The target was the DUF86 domain-containing protein from Limnospira.

Target sequence: MAKDKQALIDILKAIQQIISYVEDIKKEDLQQDDEKQAAILYRIIIVGEATKRLSPEFRQQYPMIPWREMAGLRDVAWH

Starting nanobody, numbered sequentially along the chain: QVQLVESGGGLVQAGGSLRLSCAVSGRTFSLYAMGWFRQAPGKEREFVAGISITGHTTYVADSAKGRFTISRDNAKNSVYLQMDSLKPEDTALYYCAADFLNILDFGRRPEEYDYWGQGTQVTVSS

The predicted pose of the binder on its target:
Amino acid sequence: MAKDKQALIDILKAIQQIISYVEDIKKEDLQQDDEKQAAILYRIIIVGEATKRLSPEFRQQYPMIPWREMAGLRDVAWH
Amino acid sequence: QVQLVESGGGLVQAGGSLRLSCAVSGRTFSLYAMGWFRQAPGKEREFVAGISITGHTTYVADSAKGRFTISRDNAKNSVYLQMDSLKPEDTALYYCAADFLNILDFGRRPEEYDYWGQGTQVTVSS
């Protein structure tokens, strides 16, 4: 399924970018860095949006993955 | 920094209800999974309930299952613990705690939490 493949690529790229932000900075320093926190939050929302694009059939093949939590990330909002 | 302030504790008769609130100051409440812990005198701090960043995954410890409900309101930067059917053994100092970047779950041990409130006392009389 070509659309499932693209959604997975988007998820993996976003996760990789989140990991790189964490590896580059100590947790304490990241907690003080508004720009990096915003960048992480944006990529968390991308994971949620891309997860919602995955077909139900694909998600059912991998029931060990917490798809509902991942999709719910799209709805974590700035106020 | 992030600061957590609990409220809503007090004295209540057995069978009664209390609602604890935890106000979280700081910018990115949406990046924290949250938990409630309690500590009775002479005992170790024990996990009571946890809630994921999205609020979709929750857990309540067996001692409180069916009686306590955890929830969060990201617009108000707040976490709540609804405590119903209270028993004298629920008497403890209740702490709110924040777990930075546990994106899909939440910690169950105190060591997994980065920020802690000072606690609110819950006393349940028989």

All structures and binding changes described here were computational predictions, and none was measured in the lab.

With T28F in CDR1, the target was predicted to be held more tightly than by the starting design. The threonine had hydrogen-bonded to target Q37 and rested against it. Phenylalanine gave up that bond but lay across target D34, Q37 and A38, a patch on one face of a helix. The broader cover probably outweighed the lost polar contact, and T28F was carried forward.

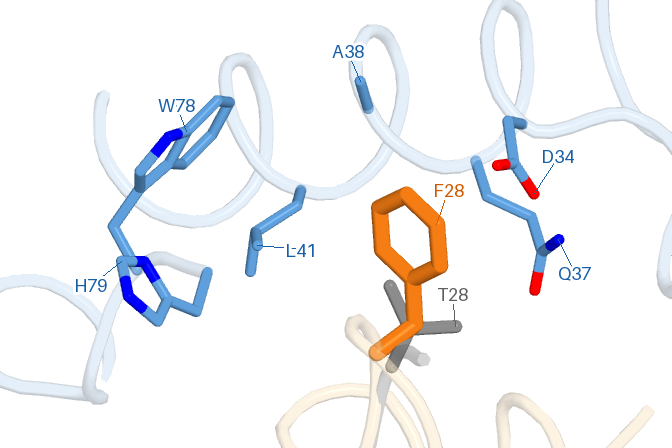
T28F near target D34, Q37, A38 and L41, with the old side chain in gray, the new one in orange and target residues in blue. Throughout, dashed lines are the polar contacts of just the one model drawn; a bond that most other predictions lack is treated as absent in the text.

Carrying F28Q, the binder was predicted to bind worse than the best design so far. Glutamine kept the contact with target Q37 but lost D34 and A38, and a new contact between binder framework residue N74 and target H79 did not compensate. A flexible polar chain seemed a poor substitute for a flat ring on this helix.

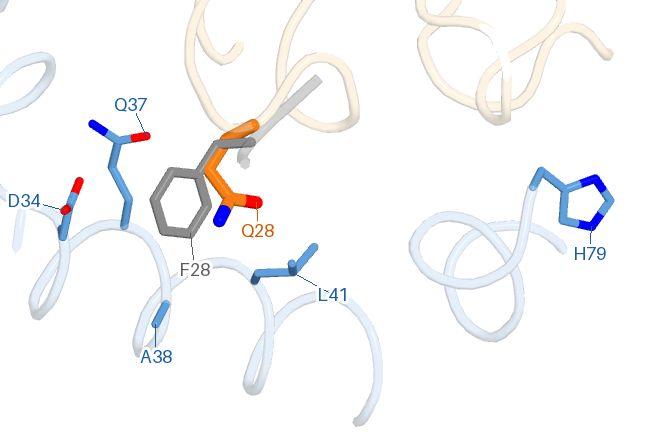
F28Q with target D34, Q37, A38, L41 and H79.

Relative to the best design so far, L104E in CDR3 seemed to strongly disfavor complex formation in the model. The leucine had rested against target E69 and M70. With glutamate the complex could not be placed reliably, so there were no new contacts to read. A negative charge beside E69, in place of a nonpolar partner for methionine, was a plausible cause.

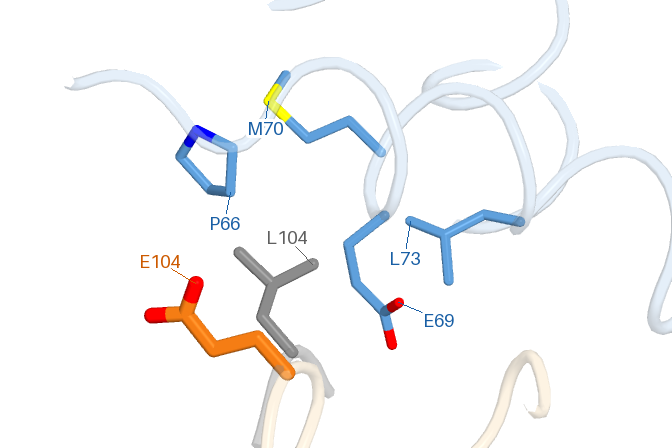
L104E with target P66, E69, M70 and L73.

Looked at S30T in CDR1, and the predicted call was reduced binding. Serine had touched target V76 and hydrogen-bonded to the backbone of A77, both in a loop. Threonine lost that bond and only grazed target L41 and V76. Its extra methyl group may have kept the position from settling close to the loop.

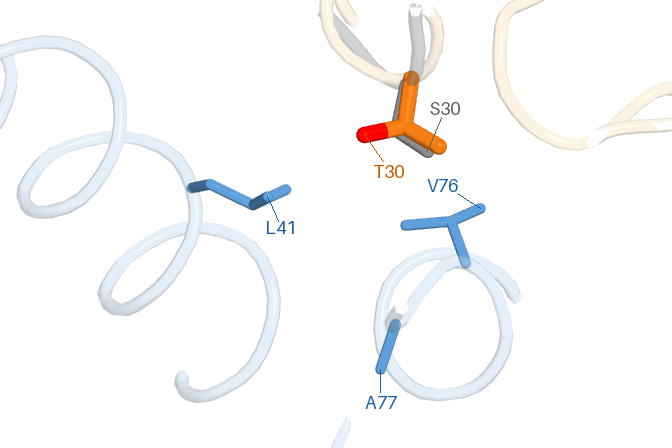
S30T with target L41, V76 and A77.

Introduced into CDR2, H56F improved the predicted affinity. Histidine had contacted only target R68, whereas phenylalanine also reached E69 and G72. Glycine has no side chain and leaves an open spot on a helix, which the larger, less polar ring probably covered well. H56F joined T28F in the best design so far.

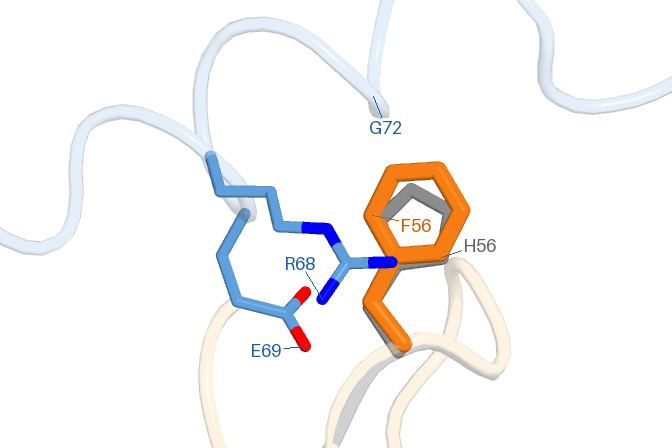
H56F with target R68, E69 and G72.

For L104P, the computed binding was far weaker than that of the best design so far. Proline touched target P66 and E69 but no longer M70. Elsewhere, binder F100 lost target Q37, and the hydrogen bond from binder S30 moved from the backbone of target A77 to that of V76. Besides giving up the methionine contact, proline may have distorted CDR3 by restricting its backbone.

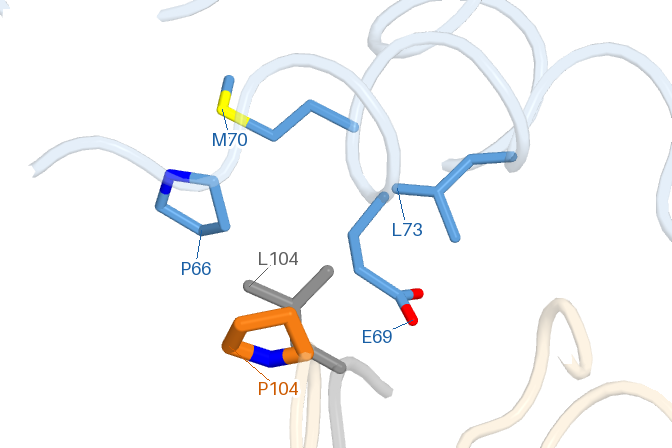
L104P with target P66, E69, M70 and L73.

With F28Y, the target was expected to be held about as tightly as before. Tyrosine kept the ring's contacts with target D34, Q37 and A38, reached L41, and hydrogen-bonded to both the side chain and backbone of D34. Binder F100 also gained a backbone hydrogen bond to target K27. These additions brought no clear gain, perhaps because polar groups must shed water to form such bonds. F28 stayed.

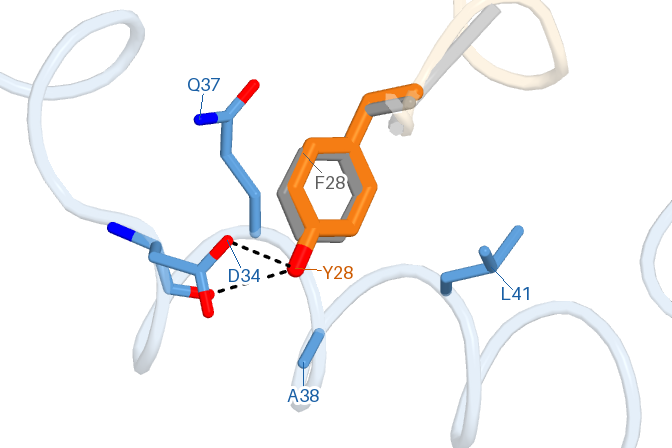
F28Y with target D34, Q37, A38 and L41.

Carrying L104I, the binder was modelled as binding worse than the best design so far. Like proline, isoleucine contacted target P66 and E69 and missed M70. It is as large and about as hydrophobic as leucine but branches nearer the backbone, which suggested that this site was sensitive to shape.

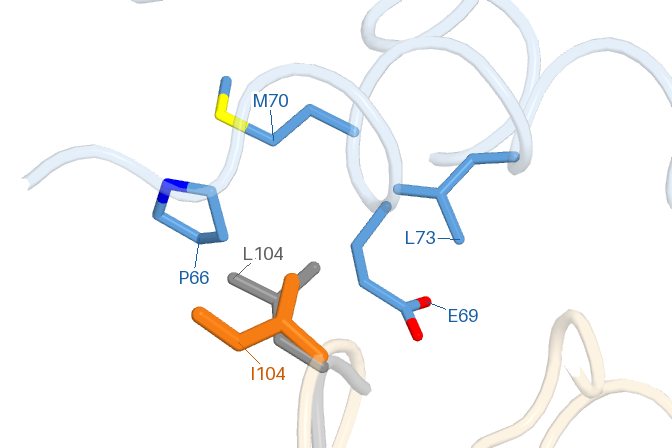
L104I with target P66, E69, M70 and L73.

Relative to the best design so far, T54P in CDR2 appeared to disfavor the predicted complex. Proline kept threonine's contacts with target E69, G72 and L73 but could not donate its hydrogen bond to E69. Binder F56 gained a backbone bond to E69, and binder T57 and L104 added contacts with E69 and L73 respectively, while F100 lost target Q37. The missing hydroxyl was a likely cost, although a stiffer loop could also have contributed.

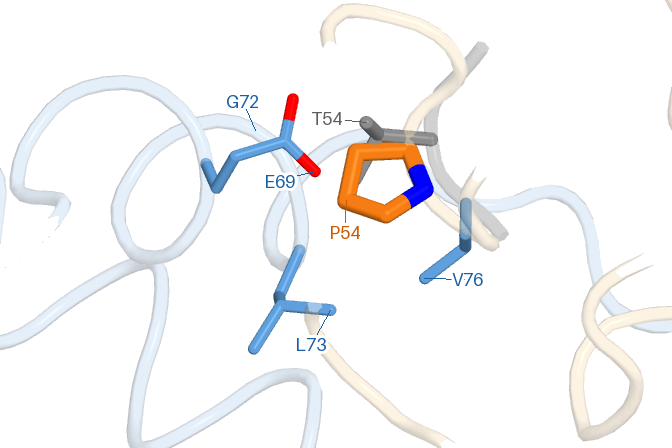
T54P with target E69, G72, L73 and V76.

Looked at T57S/L104F, spanning CDR2 and CDR3, and the prediction was weaker binding. Serine preserved both the backbone and side-chain hydrogen bonds that threonine had made to target E69. Phenylalanine kept target M70 and added P66 and L73, but lost E69. The contacts changed more at position 104, yet neither edit was tested alone, so the loss could not be assigned to either.

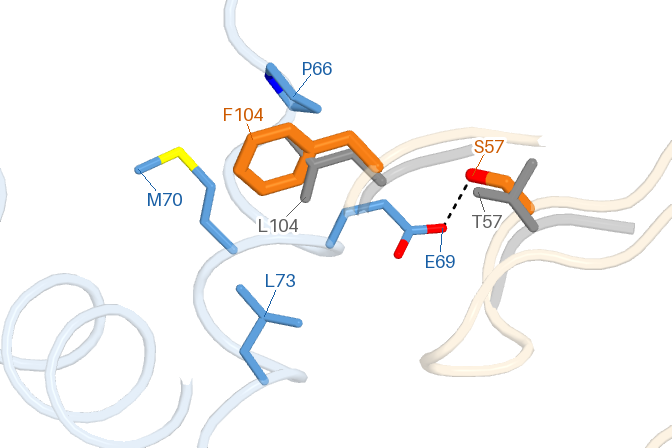
T57S/L104F with target P66, E69, M70 and L73.

Introduced into CDR2, S52A compromised the predicted affinity. Serine had hydrogen-bonded to target E69, while alanine hardly reached it, and an added contact from binder T57 to E69 did not make up the difference. Since the edit removed only a hydroxyl, it supported the idea that this carboxylate benefited from the cluster of donors at binder positions 52, 54 and 57.

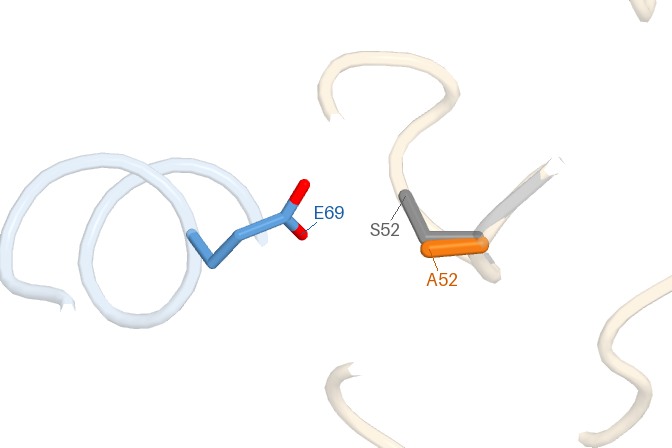
S52A with target E69.

For L104A, the binding prediction was weakened relative to the best design so far. Alanine touched target P66 and E69 but fell short of M70. Binder L101 picked up target I40, while I103 lost target I44 and F100 lost Q37. Leucine therefore seemed both to fill its own site and to help position the rest of CDR3.

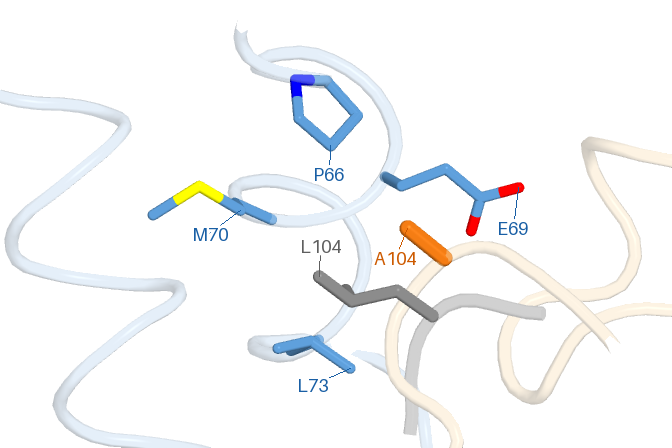
L104A with target P66, E69, M70 and L73.

With Y32F in CDR1, the predicted hold on the target was weaker. Tyrosine had only brushed target Q31 and Q37, and phenylalanine made no consistent contact. The hydroxyl may have suited these polar neighbors, but such faint contacts did not really explain the result.

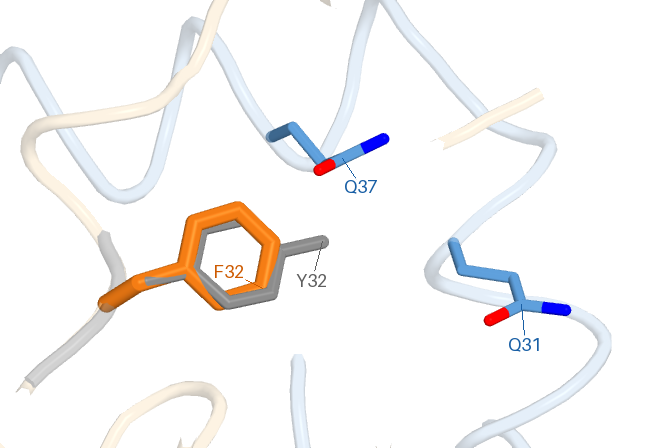
Y32F with target Q31 and Q37.

Carrying F56Y, the binder was predicted to bind much like the best design so far. Tyrosine covered the same target residues, R68, E69 and G72, and its hydroxyl formed no new bond. As at position 28, the ring appeared to be the useful part. F56 was retained.

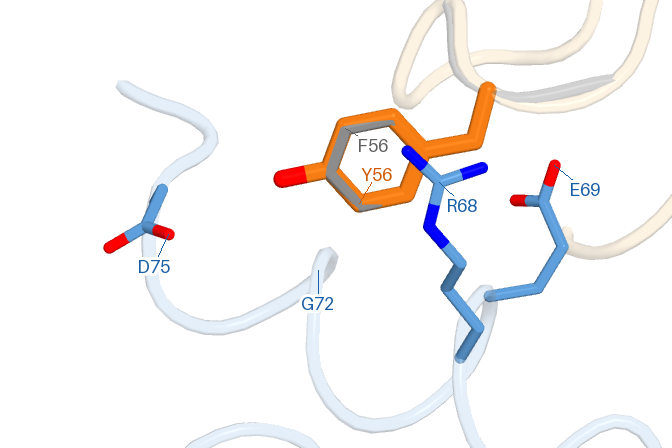
F56Y with target R68, E69, G72 and D75.

Relative to the best design so far, L31Y/D114E seemed to heavily disfavor complex formation in the prediction. L31 in CDR1 had nestled against target Q37 and L41, and D114 in CDR3 had formed a salt bridge with target K27. The variant gave no trustworthy binding arrangement. Tyrosine may have crowded the helix, or the longer glutamate may have misplaced the charge, but the two effects could not be separated.

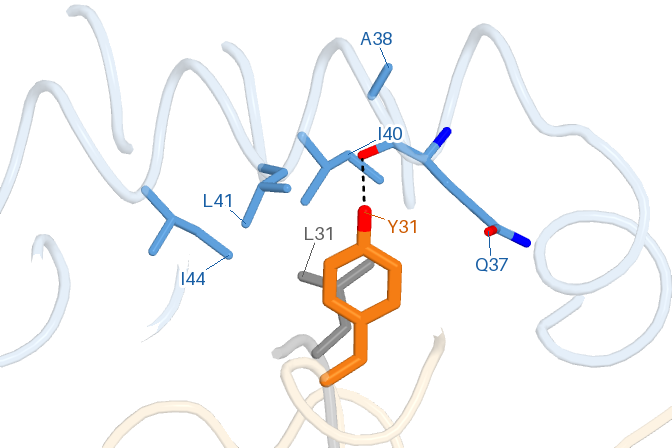
L31Y with target Q37, A38, I40, L41 and I44.

Looked at S30Y/L31N in CDR1, and the predicted call was greatly reduced binding. The original residues had linked target V76 and A77 with Q37 and L41, and without them the model found no dependable complex. Added bulk at position 30 and a polar amide facing target L41 were both plausible costs. Both variants that replaced L31 had fared very poorly, though each included a second edit.

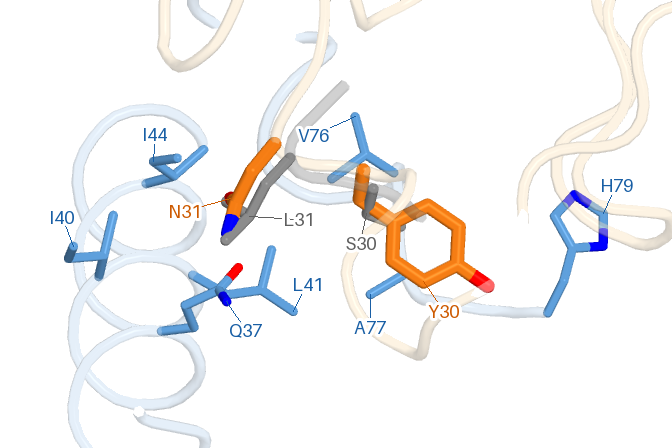
S30Y/L31N with target Q37, I40, L41, I44, V76, A77 and H79.

Introduced together, S30A/Y115S gave an improved predicted affinity. In CDR1, alanine kept the contact with target V76 but dropped serine's bond to the A77 backbone. In CDR3, Y115 had touched and hydrogen-bonded to target Q31, whereas serine made no lasting contact, and the salt bridge from binder D114 to target K27 also disappeared. In exchange, binder Y32 hydrogen-bonded to Q31 and binder N74 to the V76 backbone. The smaller side chains may have let the binder settle differently, but neither edit could be credited alone. Both were carried forward.

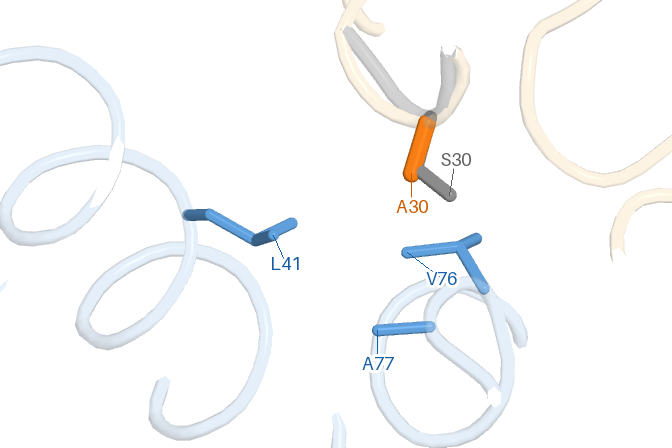
S30A with target L41, V76 and A77.

For A30Y, the computed binding was weaker than that of the best design so far. Alanine had touched only target V76, and tyrosine added L41 and A77, but binder N74 lost its bond to the V76 backbone. Together with S30T, this suggested that extra bulk here disturbed the fit against the target loop, even when it added contacts.

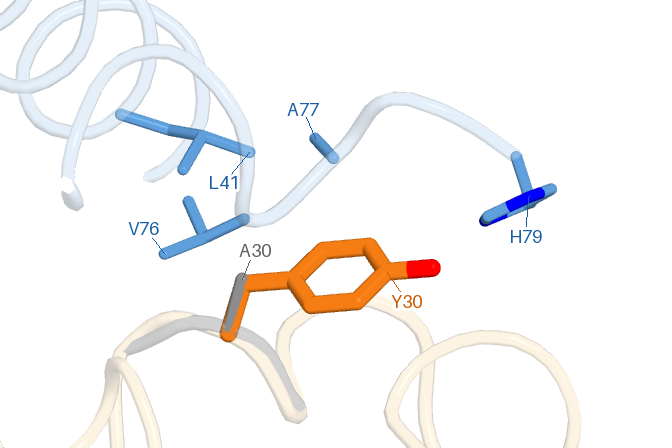
A30Y with target L41, V76, A77 and H79.

The best design overall was T28F/S30A/H56F/Y115S. It was predicted to bind far better than the starting nanobody, with a confidently modelled interface.

Final sequence: QVQLVESGGGLVQAGGSLRLSCAVSGRFFALYAMGWFRQAPGKEREFVAGISITGFTTYVADSAKGRFTISRDNAKNSVYLQMDSLKPEDTALYYCAADFLNILDFGRRPEEYDSWGQGTQVTVSS

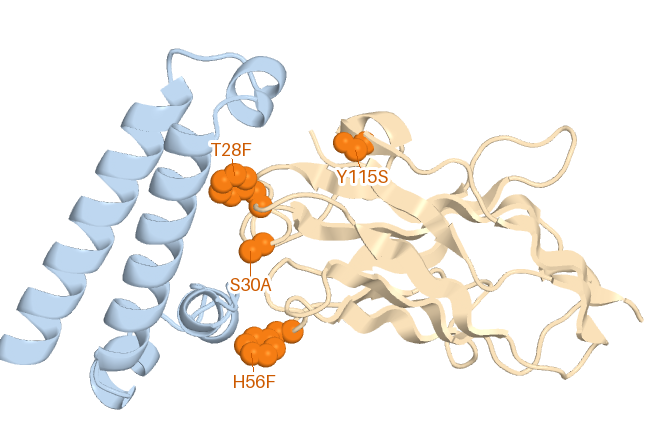
The whole final complex, with the target in pale blue, the binder in pale orange and side chains that differ from the start as orange spheres.

For this target, the predictions favored aromatic rings on two helical patches: binder position 28 over target D34, Q37 and A38, and position 56 over R68, E69 and G72. Phenylalanine and tyrosine served about equally at both. Target E69 appeared to want hydrogen-bond donors, supplied by binder S52, T54 and T57. Leucine at 104, against target E69 and M70, was preferred to every alternative tried. Position 30, beside target V76, did best with a small side chain, and the final design paired alanine there with serine at 115.

The predictions also favored keeping binder Y32, which ended up bonded to target Q31, and, less certainly, L31 against target Q37 and L41. Other contacts supported the final model but were never tested by edits: binder R27 paired with target D34, F100 lay against K27, L30, Q31 and Q37, I103 against I44 and L73, and I53 against V76, while framework Q1 and N74 bonded to the backbones of Q31 and V76.

The predictions argued most strongly against glutamate or proline at 104, and also against shrinking or reshaping that leucine, enlarging position 30, trading the ring at 28 for a polar chain, or removing the hydroxyls at 32, 52 and 54. Extra contacts alone did not ensure better predicted binding, and a side chain seemed to help when its shape suited the site and left its neighbors well placed.